# Fitting a nanobody to a Pythium insidiosum ABC transporter domain

How do you cover greasy helix surfaces without stranding the polar groups among them? That is the problem at this site on an ABC transporter domain-containing protein from Pythium insidiosum, where leucine, isoleucine and valine lie alongside glutamines, charged residues and exposed loop backbone. Our binder is a nanobody. All structures and binding effects here are computed, and would need confirming by experiment.

Target sequence: MLFSGTLRFNMDPFNEKNDAELWDVLKKVHLYDVVQRWGCGLEYEIAEKGENLSVGQRQLLCIARALIRESKLWRQ

Starting nanobody: QVQLQESGGGLVQAGGSLRLSCAAAGRIPDNYVMGWFRQAPGKEREFVGTMSWSIGITYYADSVKGRFIISRDNAKNTVYLQMNSLKPEDTAVYYCAAYDVGYAPGEDSEYWGQGTQVTVSS

This is the structural model for those sequences.
Amino acid sequence: MLFSGTLRFNMDPFNEKNDAELWDVLKKVHLYDVVQRWGCGLEYEIAEKGENLSVGQRQLLCIARALIRESKLWRQ
Amino acid sequence: QVQLQESGGGLVQAGGSLRLSCAAAGRIPDNYVMGWFRQAPGKEREFVGTMSWSIGITYYADSVKGRFIISRDNAKNTVYLQMNSLKPEDTAVYYCAAYDVGYAPGEDSEYWGQGTQVTVSS
Repeated sequence: MLFSGTLRFNMDPFNEKNDAELWDVLKKVHLYDVVQRWGCGLEYEIAEKGENLSVGQRQLLCIARALIRESKLWRQ
Repeated sequence: QVQLQESGGGLVQAGGSLRLSCAAAGRIPDNYVMGWFRQAPGKEREFVGTMSWSIGITYYADSVKGRFIISRDNAKNTVYLQMNSLKPEDTAVYYCAAYDVGYAPGEDSEYWGQGTQVTVSS
């Protein structure tokens, strides 16, 4: 679920990761090049429920947030 | 262009398990995301869960979290939905989708299977 706010906030609402880590997550979910083209980086504004994004873009952002919250699950 | 075919649906008693498959006819590009959706009669289609094809990381709707597991077989270009602890409210047609995520906000291409019926009896 996405909320009105920045891409940074939607990815990392508890501010647990630095910028380099957030960009690395975006690269892993194949949104790095996409977000770079939007022109605002991590400060890009997301509409409520992510309505300004496509379904696939919203899914990848939710995956990115899950990756950040549960990073220990794949760092074995 | 991806062509998707779901299989594995059927009738199952509440508390039971069922595994759905979604086979792609060709290679799935690494940037795609694969999703499962469902639609019960008279209701809007609802999100079930999704998986990044390249890294296999998943995200689930709250209503199925802990009961449903998405997995993949890269060699077979197939995504699975393992459904455990099934409830009558899980009764729906289940759809597999693939998304080729576009660069502009709001842009992607989406590809859908034809759906497979899951019926959970009480």

Numbering runs sequentially along each chain, not by an antibody scheme. Each mutant is made from, and compared with, the incumbent, the best design so far.

## 1. T50N/Y103K

Following T50N/Y103K, the complex shows severely impaired predicted binding. In the starting design, binder Thr50 hydrogen-bonds to target Gln59, while binder Tyr103 lies against target Asp33, Val34 and Arg37. Lysine beside that arginine could be unfavorable, but the mutant has no reliable pose in which to check.

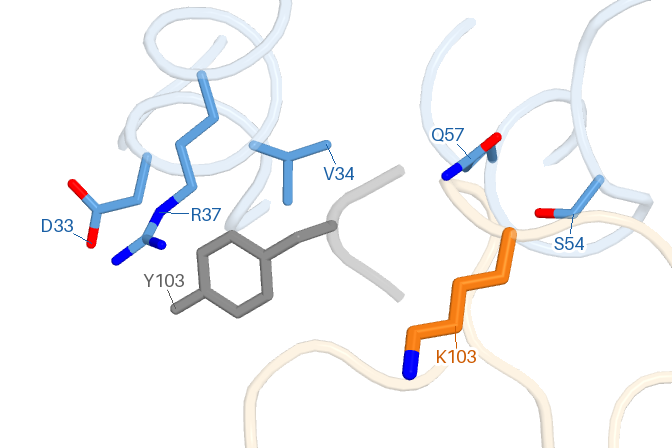
Y103K overlaid on the earlier pose near target Asp33, Val34 and Arg37, with the old side chain gray, the new orange and the target blue. Throughout, dashed lines are the polar contacts of just the one model drawn; only those that persist from model to model count as bonds in the text.

## 2. D30N/V101A/G106I

Owing to D30N/V101A/G106I, the modelled complex weakens sharply, and its geometry becomes uncertain. Alanine offers less to cover target Leu60 than binder Val101 does. Isoleucine may also strain CDR3 at Gly106, whose backbone bonds to target Asn52 and Gln57.

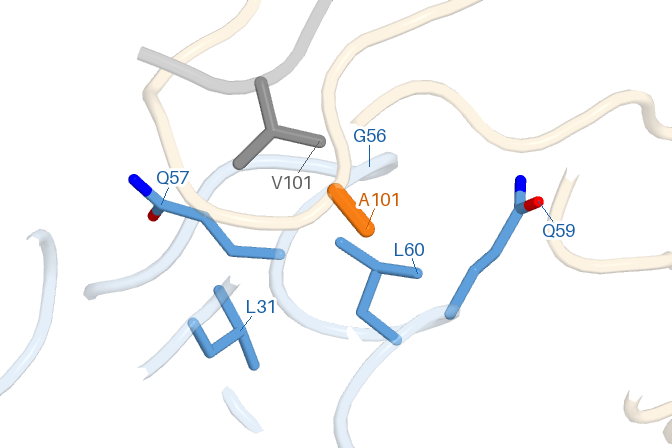
V101A overlaid on the earlier pose near target Gly56, Gln57 and Leu60.

## 3. N31S/E107D/S109Y

Predicted affinity for N31S/E107D/S109Y goes down steeply. In the incumbent, binder Asn31 rests against target His30, binder Glu107 bonds to target Gln57 through its backbone, and Ser109 has no lasting partner. With no dependable pose, the culprit is unclear.

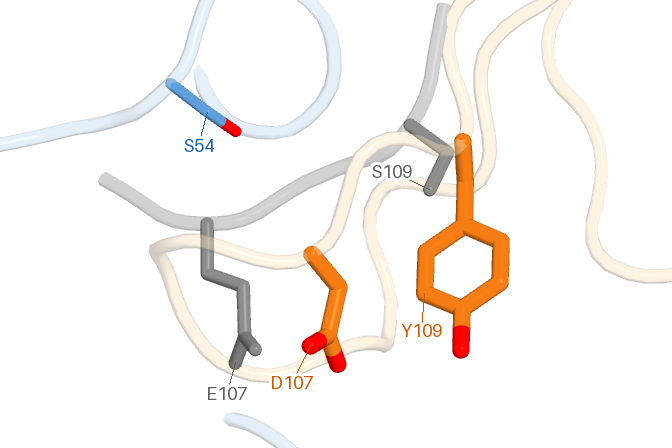
E107D and S109Y overlaid on the earlier pose, with target Ser54.

## 4. T50I/S52T/S54R

Following T50I/S52T/S54R, computed binding is badly impaired, and no convincing pose emerges. Isoleucine cannot make binder Thr50's hydrogen bond to target Gln59, and a long arginine replaces the small serine bonded to target His30. Either could matter, as could added branching beside target Ile63.

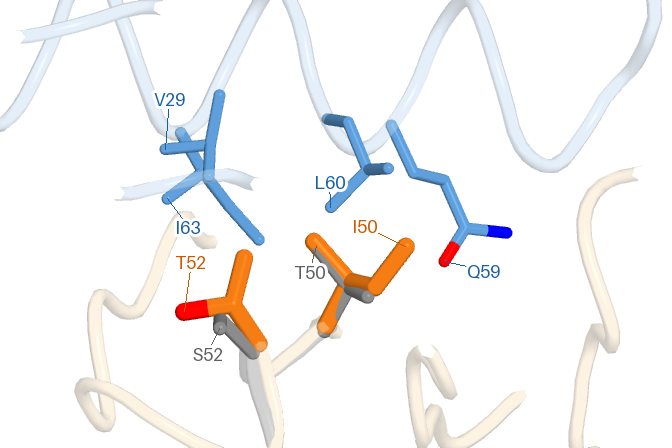
T50I and S52T overlaid on the earlier pose near target Gln59 and Ile63.

## 5. Y59F/Y103V

Owing to Y59F/Y103V, the complex is predicted to weaken. Phenylalanine lacks the hydroxyl that links binder Tyr59 to the backbone of target Met1, and valine probably cannot span the patch Tyr103 covers. The pose is unreliable, so both remain inferences.

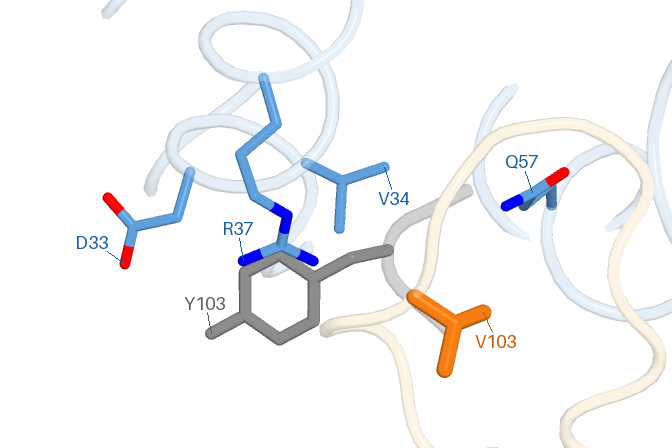
Y103V near target Asp33, Val34 and Arg37.

## 6. S52H/P105V

Predicted affinity for S52H/P105V goes up, and this becomes the incumbent. Where binder Ser52 meets only target Ile63, histidine also reaches target Leu60 and Val29, hydrogen-bonding to the latter's backbone. Binder Val105 keeps proline's contacts with target Trp38 and Tyr44.

The gain comes despite lost hydrogen bonds to target His30 and Asn52. A polar ring filling a greasy recess is an attractive explanation, though the two mutations arrive together.

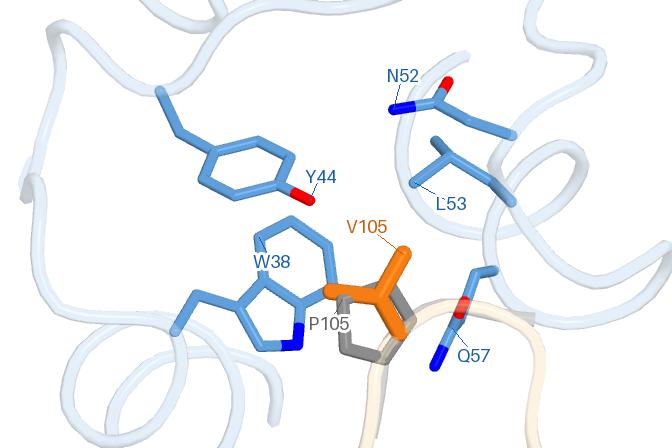
P105V near target Trp38, Tyr44 and Leu53.

## 7. M51I/S54A

Following M51I/S54A, predicted binding is greatly impaired. Before and after, binder position 51 only grazes target Ile63, and binder position 54 only brushes target His30. The contacts do not explain the loss.

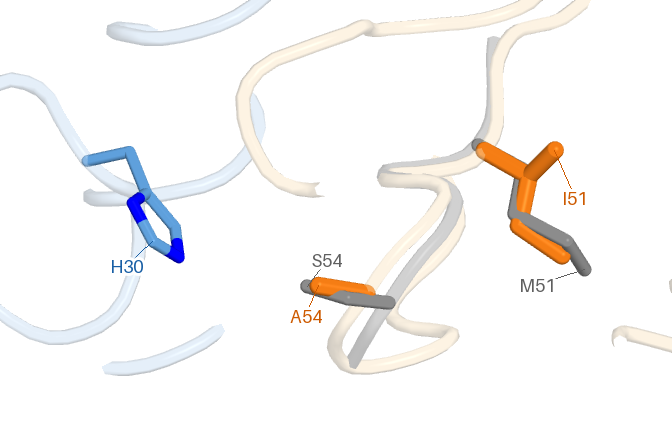
M51I and S54A, with target His30.

## 8. M51I/V101T/A104R

Owing to M51I/V101T/A104R, the computed complex weakens drastically and has no trustworthy pose. Threonine brings polarity near target Leu60, and arginine adds bulk where the binder's backbone bonds to target Gln57. M51I has now featured in two large losses, which makes it a suspect, without proof.

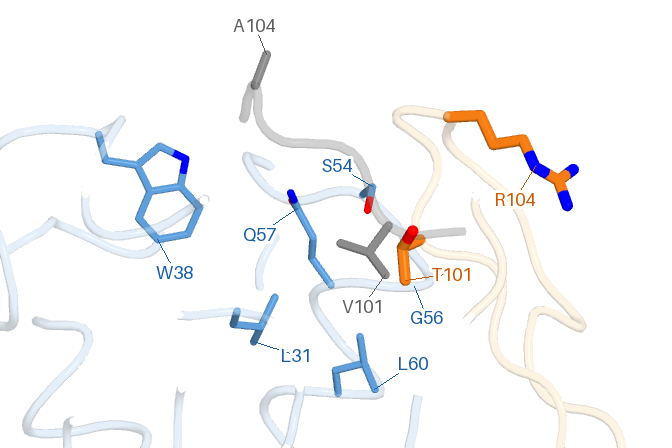
V101T and A104R near target Trp38, Gln57 and Leu60.

## 9. Y99F/V101T/S109Y

Predicted affinity for Y99F/V101T/S109Y goes up, and all three mutations join the incumbent. Binder Phe99 still covers target Val55, Gly56 and Gln59. Threonine, shaped like valine, keeps the contacts with target Gly56, Gln57 and Leu60, while Tyr109 finds no steady partner.

Nearby, binder Phe37 gains target Val55, and the backbone of binder Gly102 switches from target Gln57 to Arg37. Subtle resettling may explain the gain. Evidently V101T and S109Y are tolerable in this company.

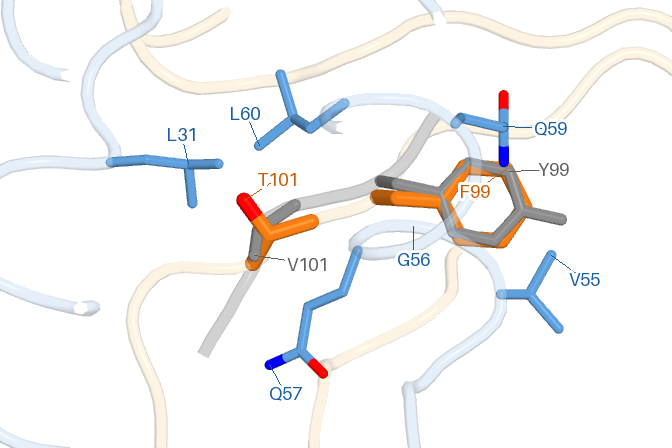
V101T and Y99F near target Val55, Gly56, Gln57, Gln59 and Leu60.

## 10. D30E/Y59H

Following D30E/Y59H, the complex shows much poorer modelled binding. Binder Glu30 makes fuller contact with target His30. Binder His59 stays against target Cys62 but loses the bond to Met1, probably for lack of reach. Binder Thr50 also slips off target Ile63.

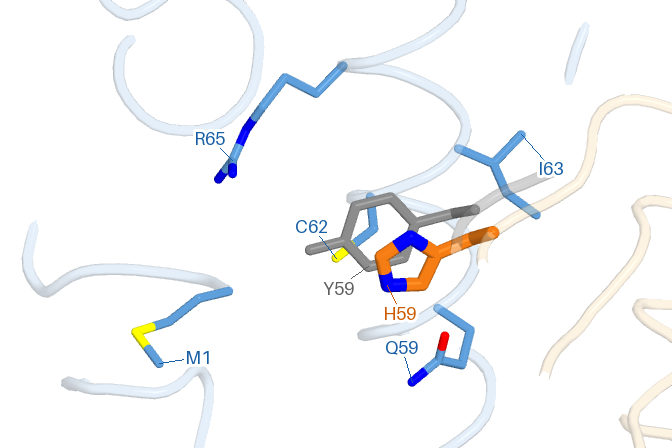
Y59H near target Met1, Cys62 and Ile63.

## 11. V33A/F99Y/V105P

With V33A/F99Y/V105P, the complex is predicted to hold about as before, so the incumbent stays. All three positions keep their partners, including target Gln59 and Leu60 for binder Ala33. Elsewhere, new hydrogen bonds to target Gln57 may offset lost packing. That proline can return without evident cost hints that His52 drove mutant 6.

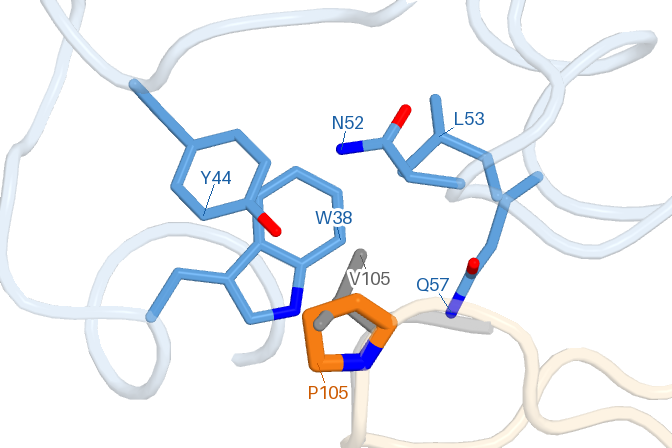
V105P near target Trp38 and Tyr44.

## 12. S54G/Y59R

Predicted affinity for S54G/Y59R falls a long way, with no credible pose. Glycine may loosen CDR2, while arginine replaces the binder's ring against target Cys62 with a flexible cation, possibly unwelcome near target Arg65.

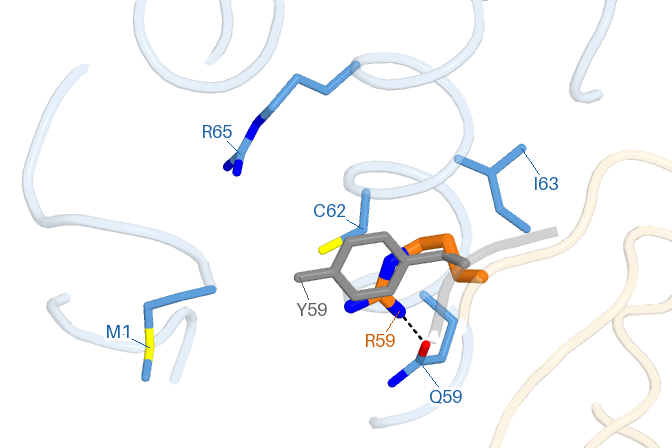
Y59R near target Met1, Cys62 and Arg65.

## 13. G35T/S54N

Following G35T/S54N, computed binding is strongly impaired. Binder Thr35 gains a hydrogen bond to target Gln59, which glycine hardly reaches, and binder Asn54 remains marginal at target His30. But the binder loses contacts with target Val55, Gln57 and Leu60. Perhaps the added bulk displaces neighbors, costing more than the new bond repays.

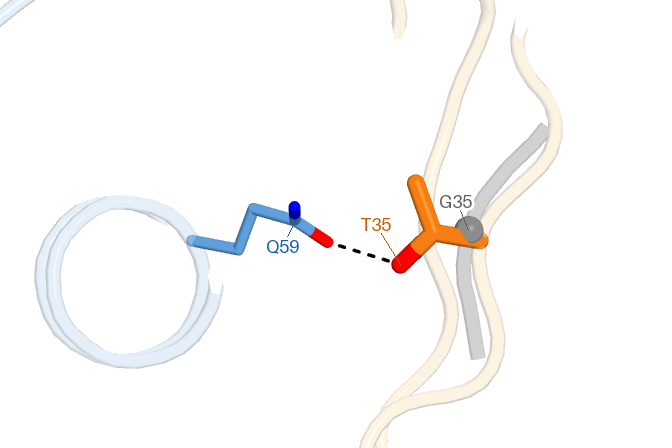
G35T beside target Gln59.

## 14. F99L/G102S

Owing to F99L/G102S, the predicted complex weakens severely, leaving its pose in doubt. Leucine removes the flat ring over target Gly56. Serine may restrict the binder's backbone where Gly102 bonds to target Arg37.

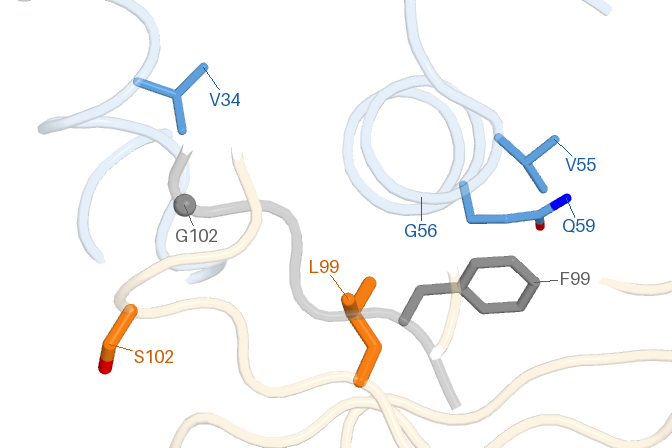
F99L and G102S near target Val34, Val55, Gly56 and Gln59.

## 15. I57Y/Y59M/Y103Q

Predicted affinity for I57Y/Y59M/Y103Q goes down. Binder Tyr57 extends beyond target Ile63 and Leu67 to Ala66 and hydrogen-bonds to target Glu70. However, binder Met59 lacks the bond to target Met1, and binder Gln103 loses the backbone bond to target Trp38, merely skimming that patch. These losses may mask a useful mutation at 57.

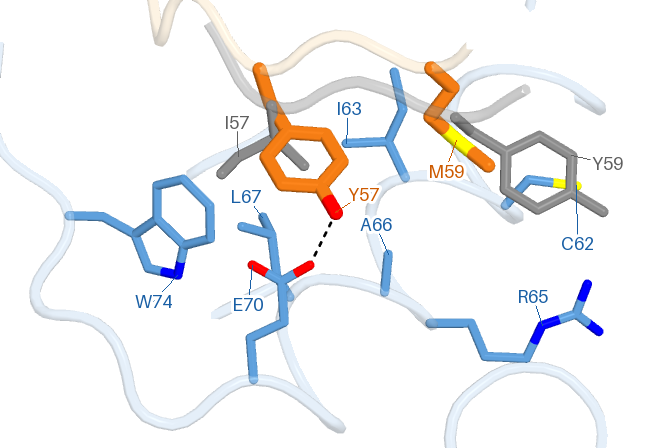
I57Y and Y59M near target Cys62, Ile63, Ala66, Leu67 and Glu70.

## 16. F99Y/A104R

Following F99Y/A104R, the complex shows improved predicted binding, and both mutations are kept. Binder Tyr99 retains phenylalanine's partners, and Arg104 retains alanine's backbone bond to target Gln57. Binder Thr101 trades some packing for a hydrogen bond to Gln57, and Tyr103 gains target Asp33 and Val34.

Similar shifts accompany F99Y in the neutral mutant 11, so arginine may contribute, although it shows no new contact of its own.

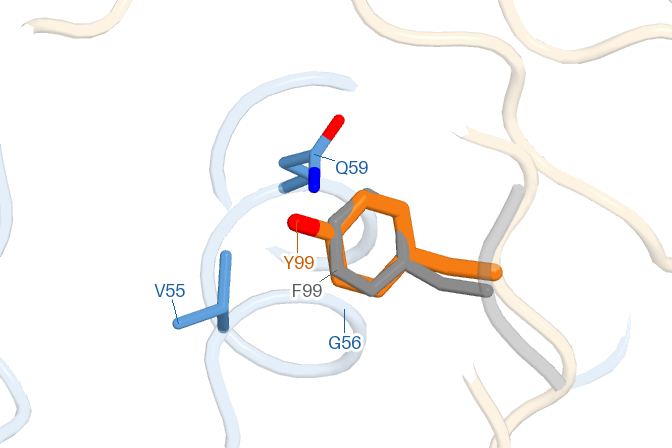
F99Y near target Val55, Gly56 and Gln59.

## What this target wants

The best design carries S52H/V101T/A104R/P105V/S109Y. It has a confidently modelled interface and is predicted to bind far better than the start.

Final nanobody: QVQLQESGGGLVQAGGSLRLSCAAAGRIPDNYVMGWFRQAPGKEREFVGTMHWSIGITYYADSVKGRFIISRDNAKNTVYLQMNSLKPEDTAVYYCAAYDTGYRVGEDYEYWGQGTQVTVSS

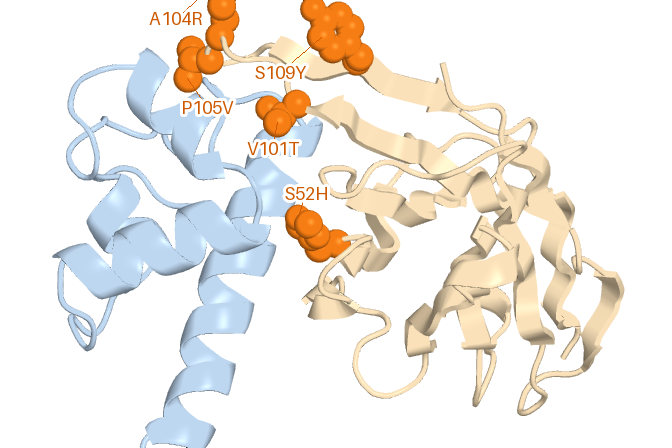
The final complex, target pale blue and binder pale orange, with side chains differing from the start as orange spheres.

In CDR2, the predictions favor Thr50 bonded to target Gln59, His52 reaching target Val29, a hydrophobic residue at 57 over target Ile63 and Leu67, and Tyr59 bonded to target Met1.

In CDR3, they favor an aromatic ring at 99 over target Gly56, threonine or valine at 101 against target Leu60, Tyr103 across target Asp33, Val34 and Arg37, and valine or proline at 105 against target Trp38 and Tyr44. The backbone of binder residues 104, 106 and 107 holds target Gln57, while binder Asp108 bonds to target Ser54 and the adjoining backbone.

The predictions argue against replacing binder Thr50, Ser54, Tyr59 or Tyr103, introducing Ile51, or enlarging glycines 35, 102 and 106, though each was tested only alongside other mutations. They favor keeping this network intact over adding a hydrogen bond at its expense.